Researcher: The target is a GCN5 N-acetyltransferase from Paenibacillaceae, possibly just one domain of it.

Its sequence is MPTFHFHPMTKEQAAIICTWKYEGIYSLYSMDGDDESINEMLEEEFYYTVDDENELIGYICIGNSARVPGGYAAGIYEDEQAIDIGLGLRPDYTGQGKGVEFLAQVMDYIRKLNRGEKIQLVVAAFNERAIKVYERTGFVRGISFTSKIGGQDTEFVVMRYSPAFFKAK

The starting binder, a 73-residue minibinder, is MPSMDELIAQFEREMLDARDAYLRGESGLDYREFKRRMYRMLGEFMEEHPLSRRQLAEVIKIMADVLEYAKQQ

Modelled complex:
């Protein structure tokens, strides 16, 4: 079972992550690779993730960079005790059954940061694979809402994790 | 056509006016309802206007300051 290691973002890792390209409908998740994208990753709370062989496998972000504009009007960000997260796996790792283990270790790492126990994220509604990963890890589906991303309306669903929900499993 | 700086200034004025009405008891809202309205105003502004990351941070801070002041009263 692989162990993942989390580190504060660096310019070198941000530059690599910004080159990642996702195909088809998943191209929504690709970053632009410009200086602003790199600056965001350095100025906001981002972590890069490596495996035991020091291979870059993914990243997480916490806070405003994990939010989408339509979520504000939908009211999903009113609970200040909820930790907003975003995450991504390297493109060639997606679809290989690594998502559940990655997310589980992300959750453990966030818990070590002593930020609280309520975690939420948003996921594009078309991303059925990610939604299944979140559900298998103990996230529960909340409301759906629309947000403009790159000028295009995209449907998102909020997913929430709380120890009270997971405890009853 | 107003500049984005002018639109953000108008947004700030609208939030401050709403805060002042809330604090005077004129809105009929409790704090949770006031907070919800402020989040809705922000979300509508963000959906209507293309904001840079700096401008987005600015309008989020305007709302955060409004909510913090109102909460302390």
């Amino acid at each position: 079972m692989p162990t993942f290691h989390f580190h504060p973002m660096t310019k070198e890792q941000a530059a690599i992550i910004c080159t990642w390209k996702y195909e088809g409908i998943y191209s929504l998740y690709s970053m632009d690779g410009d200086d602003e994208s790199i600056n965001e990753m350095l100025e906001e709370e981002f972590y890069y993730t490596v495996d035991d062989e020091n291979e870059l496998i993914g990243y997480i972000c916490i806070g405003n960079s994990a939010r989408v504009p339509g979520g504000y009007a939908a009211g999903i960000y009113e609970d200040e005790q909820a930790i907003d997260i975003g995450l991504g796996l390297r493109p060639d790792y997606t679809g290989q059954g690594k998502g559940v283990e990655f997310l589980a270790q992300v959750m453990d790492y966030i818990r070590k940061l002593n930020r609280g126990e309520k975690i939420q994220l948003v996921v594009a509604a078309f991303n059925e694979r990610a939604i299944k990963v979140y559900e298998r890890t103990g996230f529960v589906r909340g409301i759906s809402f629309t947000s403009k991303i790159g000028g295009q309306d995209t449907e998102f669903v909020v997913m929430r994790y709380s120890p009270a929900f997971f405890k009853a499993k | 056509m107003p500049s984005m700086d002018e639109l953000i200034a108008q947004f700030e004025r609208e939030m401050l006016d709403a805060r002042d009405a809330y604090l005077r008891g004129e809105s009929g809202l409790d704090y949770r309802e006031f907070k919800r309205r402020m989040y809705r105003m922000l979300g509508e502004f963000m959906e209507e206007h293309p904001l840079s990351r700096r401008q987005l941070a600015e309008v989020i801070k305007i709302m955060a300051d409004v909510l913090e002041y109102a909460k302390q009263q």

What is the site like?

Modeller: It is largely acidic. The target offers helical Glu36, Glu40 and Glu43, with Glu44 just beyond them; a helical patch of Pro69, Gly70, Tyr72 and Ala73; and a loop carrying Tyr77, Glu78 and Glu80. The binder meets these with helices 2 and 3. Every structure and outcome here is a prediction, with no affinity measurement behind it.

Researcher: How does R36N/M46I, in helix 2, fare?

Modeller: The calculation strongly disfavors it. In the parent sequence, Arg36 forms a salt bridge with target Glu78, and Met46 lies against target Pro69 and Tyr72. The variant cannot be placed reliably. Lost charge or a poorly fitting branched side chain could be responsible, so neither mutation can be singled out.

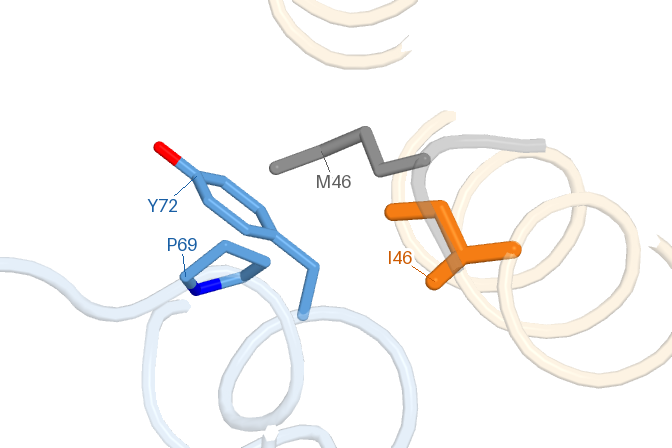
M46I beside target Pro69 and Tyr72, with the old side chain gray, the new one orange and target residues blue. These views use one predicted model apiece and draw its polar contacts as dashes; only those that persist from model to model count as bonds in the text.

Researcher: What about R40H, in the same helix?

Modeller: It is neither favored nor disfavored, and the parent sequence stays. Arg40 hydrogen-bonds to the backbone of target Ala73, whereas histidine simply rests against that residue. The bond appears dispensable.

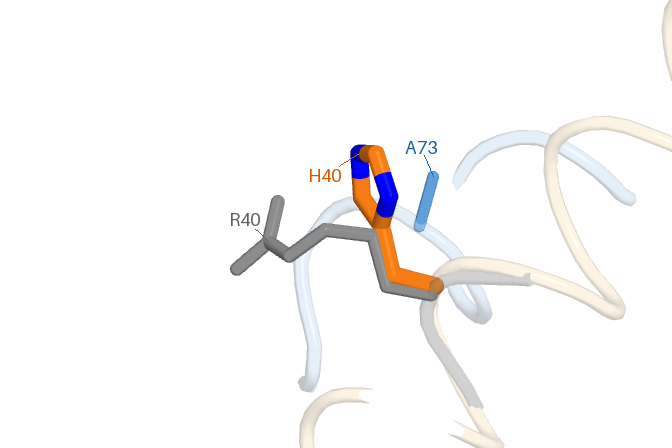
R40H with target Ala73.

Researcher: And E47Q, further along helix 2?

Modeller: This variant is strongly favored and becomes the parent sequence. Glu47 hydrogen-bonds to the backbone of target Gly70, while Gln47 settles against target Pro69. Elsewhere, binder Arg53 gains contact with target Glu43, and binder Lys35 draws back from Glu80. Glutamine keeps glutamate's size without its charge, which plausibly suits an acidic target.

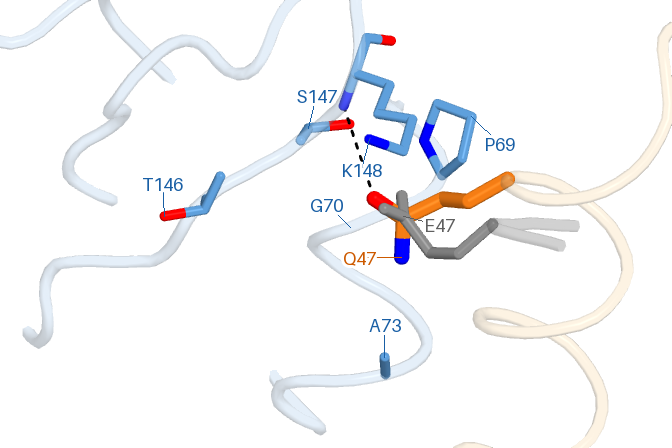
E47Q with target Pro69, Gly70, Ala73 and Thr146 to Lys148.

Researcher: What does R36S do?

Modeller: The calculation is indifferent, so it is not kept. In this parent sequence Arg36 only grazes target Glu78, and serine hydrogen-bonds to it instead. Binder Arg53 also loses its salt bridge to target Glu36 and some contact with Glu43. Position 36 seems not to need a positive charge.

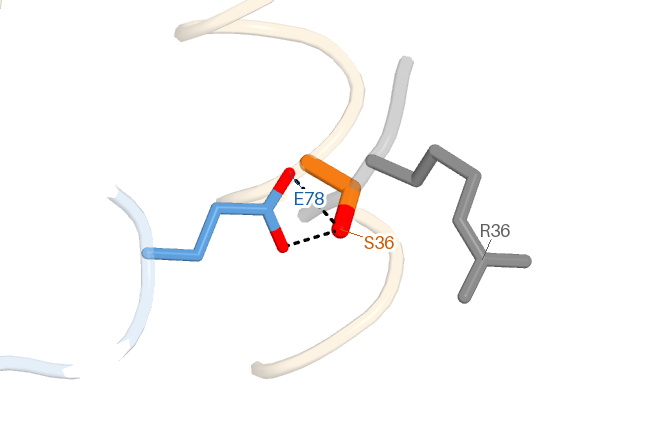
R36S with target Glu78.

Researcher: How about R53S/I60H, in helix 3?

Modeller: That pair is heavily disfavored. Arg53 forms salt bridges with target Glu36, Glu43 and Glu44, and Ile60 leans on target Tyr72. With a short, neutral serine and a more polar histidine, no dependable binding arrangement emerges. Either the lost charge pairing or the altered hydrophobic contact could account for it.

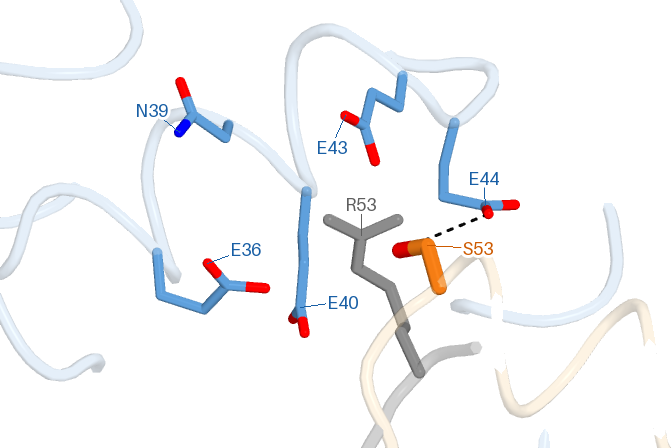
R53S with target Glu36, Asn39, Glu40, Glu43 and Glu44.

Researcher: What happens with E44A in the binder's helix 2?

Modeller: It is strongly disfavored by the calculation. The binder's Glu44 only brushes target Ala73, and alanine makes no lasting contact. Those contacts do not explain so large a loss, but evidently removing an acid does not always help.

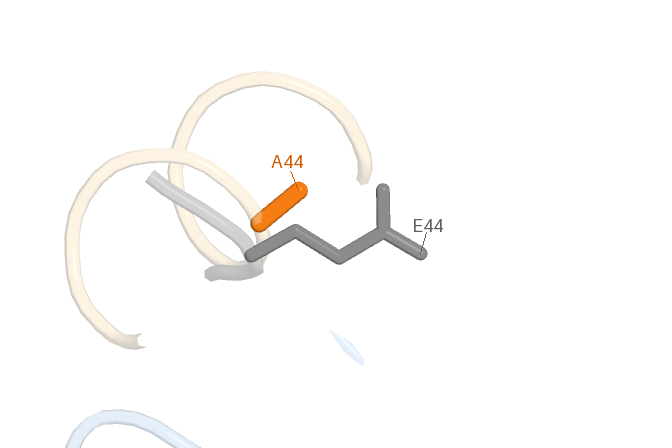
E44A, with no target residue close enough to be drawn.

Researcher: And Y39N/R53Q, one mutation in each contacting helix?

Modeller: The variant is disfavored. Tyr39 spans target Tyr72, Tyr77 and Glu78 and hydrogen-bonds to the Tyr77 backbone, but asparagine reaches only Tyr72. Gln53 touches target Glu40 without arginine's salt bridges. Binder Lys71 replaces Lys35 as the partner of target Glu80, while binder Ile60 and Met63 gain contacts with Asn64 and Tyr72, respectively. These gains apparently cannot offset losing the ring, the charge or both.

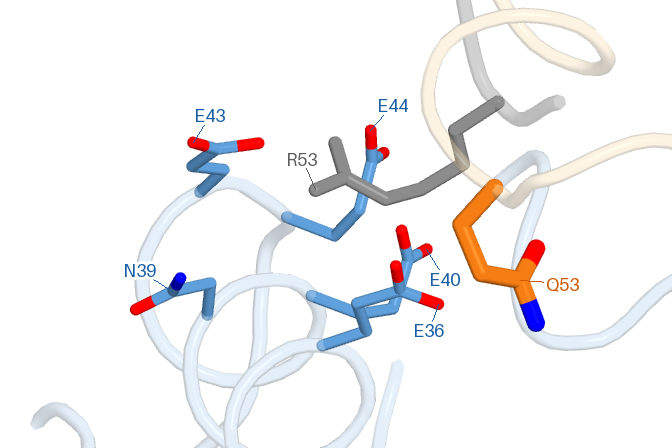
R53Q with target Glu36, Asn39, Glu40, Glu43 and Glu44.

Researcher: What comes of L42T/A57K, also spread over those helices?

Modeller: The calculation favors it, and both mutations enter the parent sequence. Thr42 gives up leucine's contact with target Tyr72. Ala57 has no steady partner, whereas Lys57 forms salt bridges with target Glu43 and Glu44. Binder Arg53 shifts away from Glu43, trading its Glu36 salt bridge for close contact and a backbone hydrogen bond, and also bonding to target Ser37. Wider coverage of the acidic patch is a plausible reason for the gain, though neither mutation is tested alone.

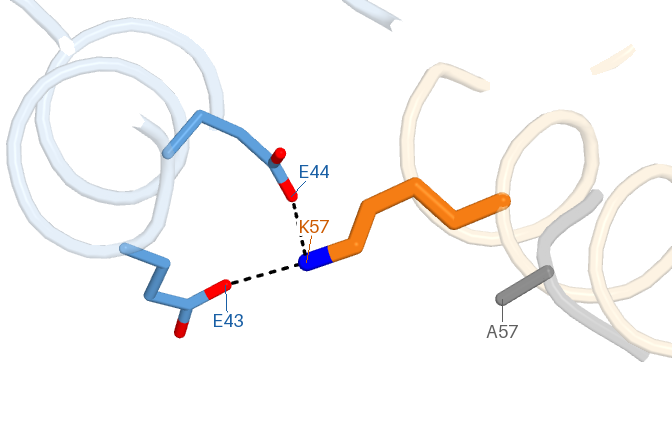
A57K with target Glu43 and Glu44.

Researcher: How does Y39T/R53Q compare?

Modeller: It is disfavored by a wide margin. Thr39 keeps target Tyr72 but loses Tyr77 and Glu78, and binder Lys35 lets go of Glu78 too. Gln53 holds on to target Glu36 without arginine's bonds to Ser37 and Glu40. Again a small residue at 39 accompanies a neutral one at 53, so their effects cannot be separated.

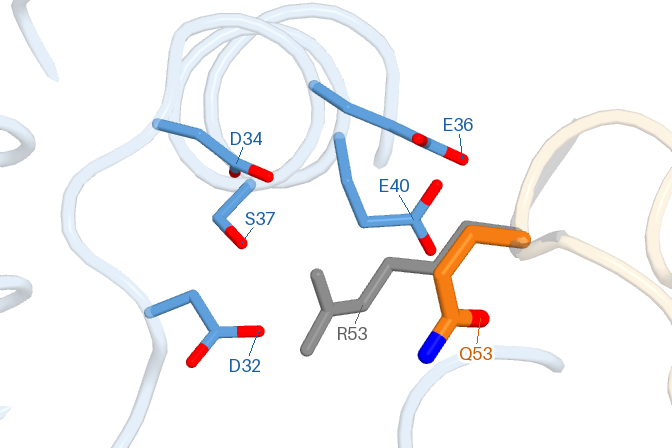
R53Q with target Asp32, Asp34, Glu36, Ser37 and Glu40.

Researcher: And R53K/K71N, both in helix 3?

Modeller: The calculation has no real preference, and the parent sequence stands. Lys53 preserves most of arginine's contacts, including the salt bridge to target Glu40, though not the hydrogen bond to Ser37. Asn71 loses lysine's salt bridge to target Glu80. This suggests that either long, positive residue serves at 53, and that the bridge from 71 is optional.

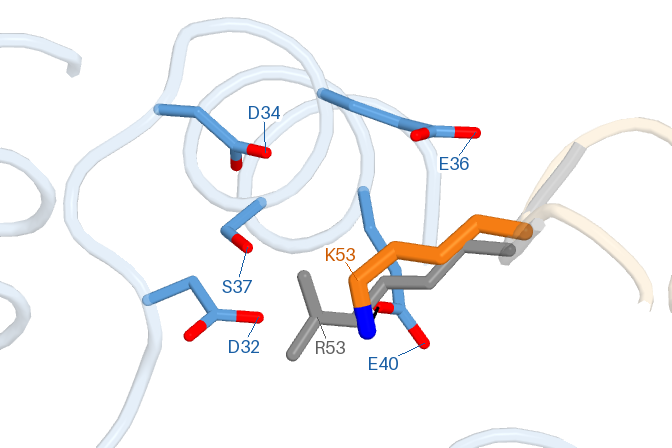
R53K with target Asp32, Asp34, Glu36, Ser37 and Glu40.

Researcher: What about Q47E, restoring the original residue?

Modeller: The reversal is disfavored. Both residues touch target Pro69 and Gly70 and hydrogen-bond to the backbone of target Lys148. Glutamate even adds a bond to the Gly70 backbone, although binder Arg53 loses its backbone bond to Glu36. Since glutamine comes out ahead in both directions, a negative charge here probably costs more than the extra hydrogen bond returns.

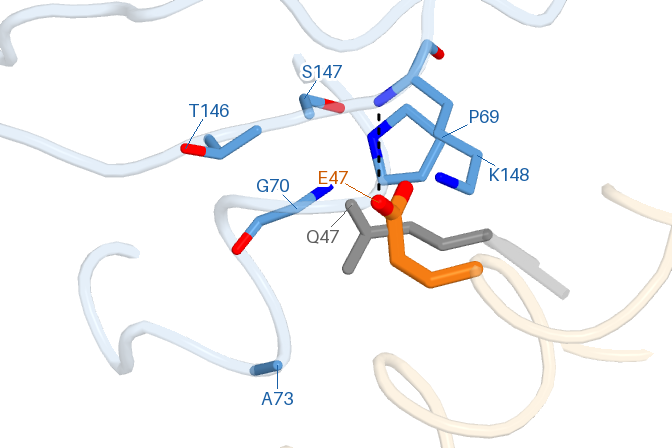
Q47E with target Pro69, Gly70, Ala73 and Thr146 to Lys148.

Researcher: What is the result for I60V, in helix 3?

Modeller: Neither version is favored over the other, so isoleucine stays. Both sit against target Tyr72, and the slightly smaller hydrophobic side chain appears sufficient.

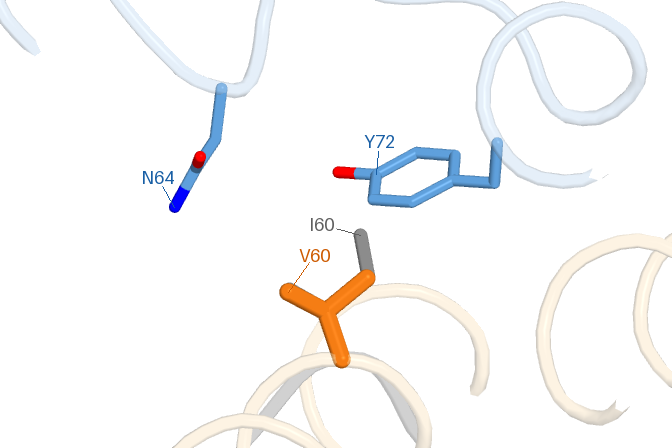
I60V with target Asn64 and Tyr72.

Researcher: And L56E/M63K, along that same helix?

Modeller: The calculation disfavors this variant. Leu56 has no stable target contact, and glutamate only skims target Pro69. Lys63 meets target Tyr72 as methionine does. Meanwhile binder Arg53 loses its bond to Ser37, and binder Lys71 its bridge to Glu80. Placing charges near these nonpolar rings may be costly, but either mutation could be the cause.

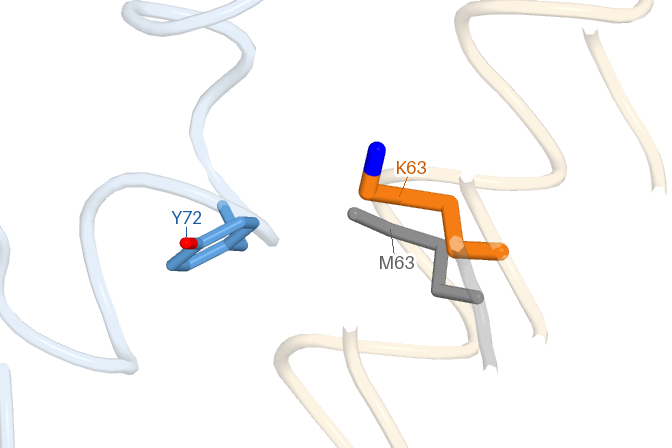
M63K with target Tyr72.

Researcher: What does G43F do in helix 2?

Modeller: It is sharply disfavored. Binder Gly43 lightly touches target Pro69, Tyr72 and Ala73, and with phenylalanine the complex has no reliable arrangement. Glycine probably lets the helices approach closely, leaving no room for a bulky ring.

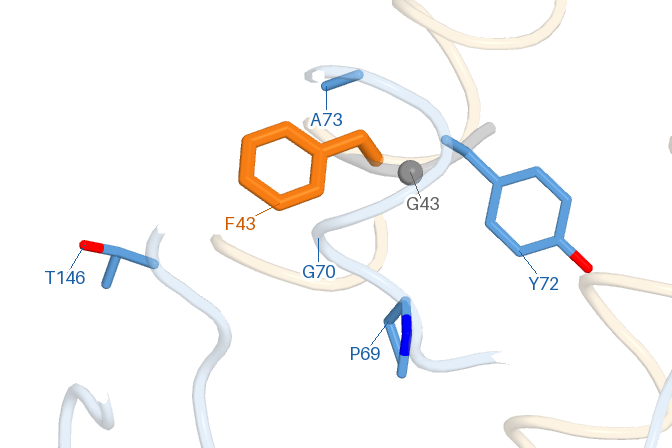
G43F with target Pro69, Gly70, Tyr72, Ala73 and Thr146.

Researcher: And Y39H, a turn earlier?

Modeller: This mutation is favored by the calculation and is kept. Histidine retains tyrosine's contacts with target Tyr72, Tyr77 and Glu78, which asparagine and threonine do not manage, but loses the hydrogen bond to the Tyr77 backbone. A ring seems useful for spanning this surface, though the contacts do not show why the smaller one does better.

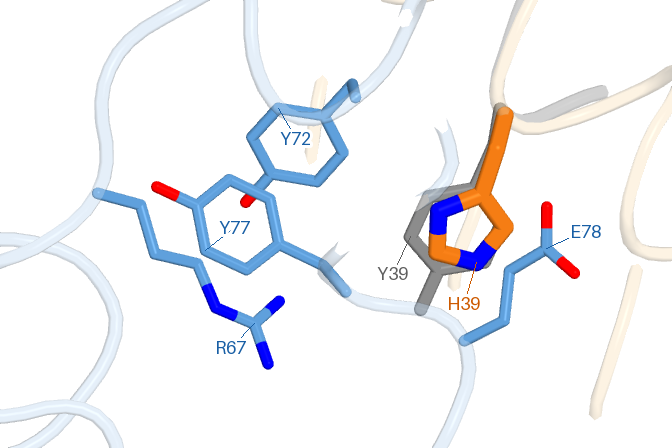
Y39H with target Arg67, Tyr72, Tyr77 and Glu78.

Researcher: Which design is best overall?

Modeller: The one carrying Y39H/L42T/E47Q/A57K. It is strongly favored over the start, and its interface is predicted with confidence.

Its sequence is MPSMDELIAQFEREMLDARDAYLRGESGLDYREFKRRMHRMTGEFMQEHPLSRRQLKEVIKIMADVLEYAKQQ

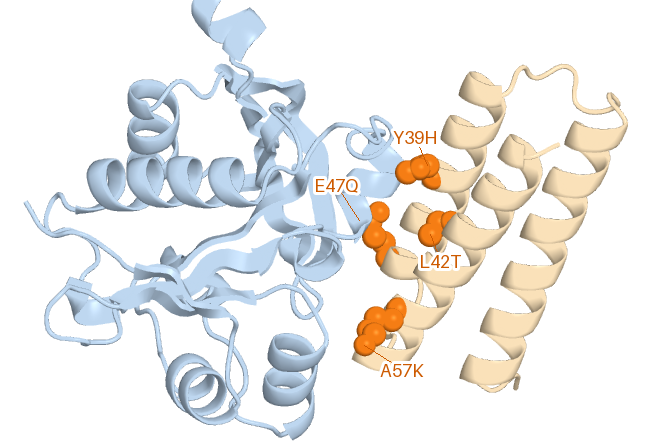
The final complex, with the target pale blue, the binder pale orange and side chains that differ from the start as orange spheres.

Researcher: So what does this target want from a binder?

Modeller: The predictions favor positive side chains facing its glutamates: arginine or lysine at binder position 53 for Glu40, and Lys57, introduced together with Thr42, for Glu43 and Glu44. Binder Lys35, Arg36 and Lys71 meet the Glu78 and Glu80 loop, although 36 and 71 tolerate neutral replacements.

Around target Tyr72, they favor a ring at binder position 39, preferably histidine, with hydrophobic support from Met46, Met63 and isoleucine or valine at 60. Beside target Pro69 and Gly70, they favor neutral Gln47 and the compact Gly43.

They argue against bulk at binder position 43, an acid at 47 and alanine in place of the binder's Glu44. On the evidence of paired mutations only, they also discourage shrinking 39 while neutralizing 53, and putting charges at 56 and 63.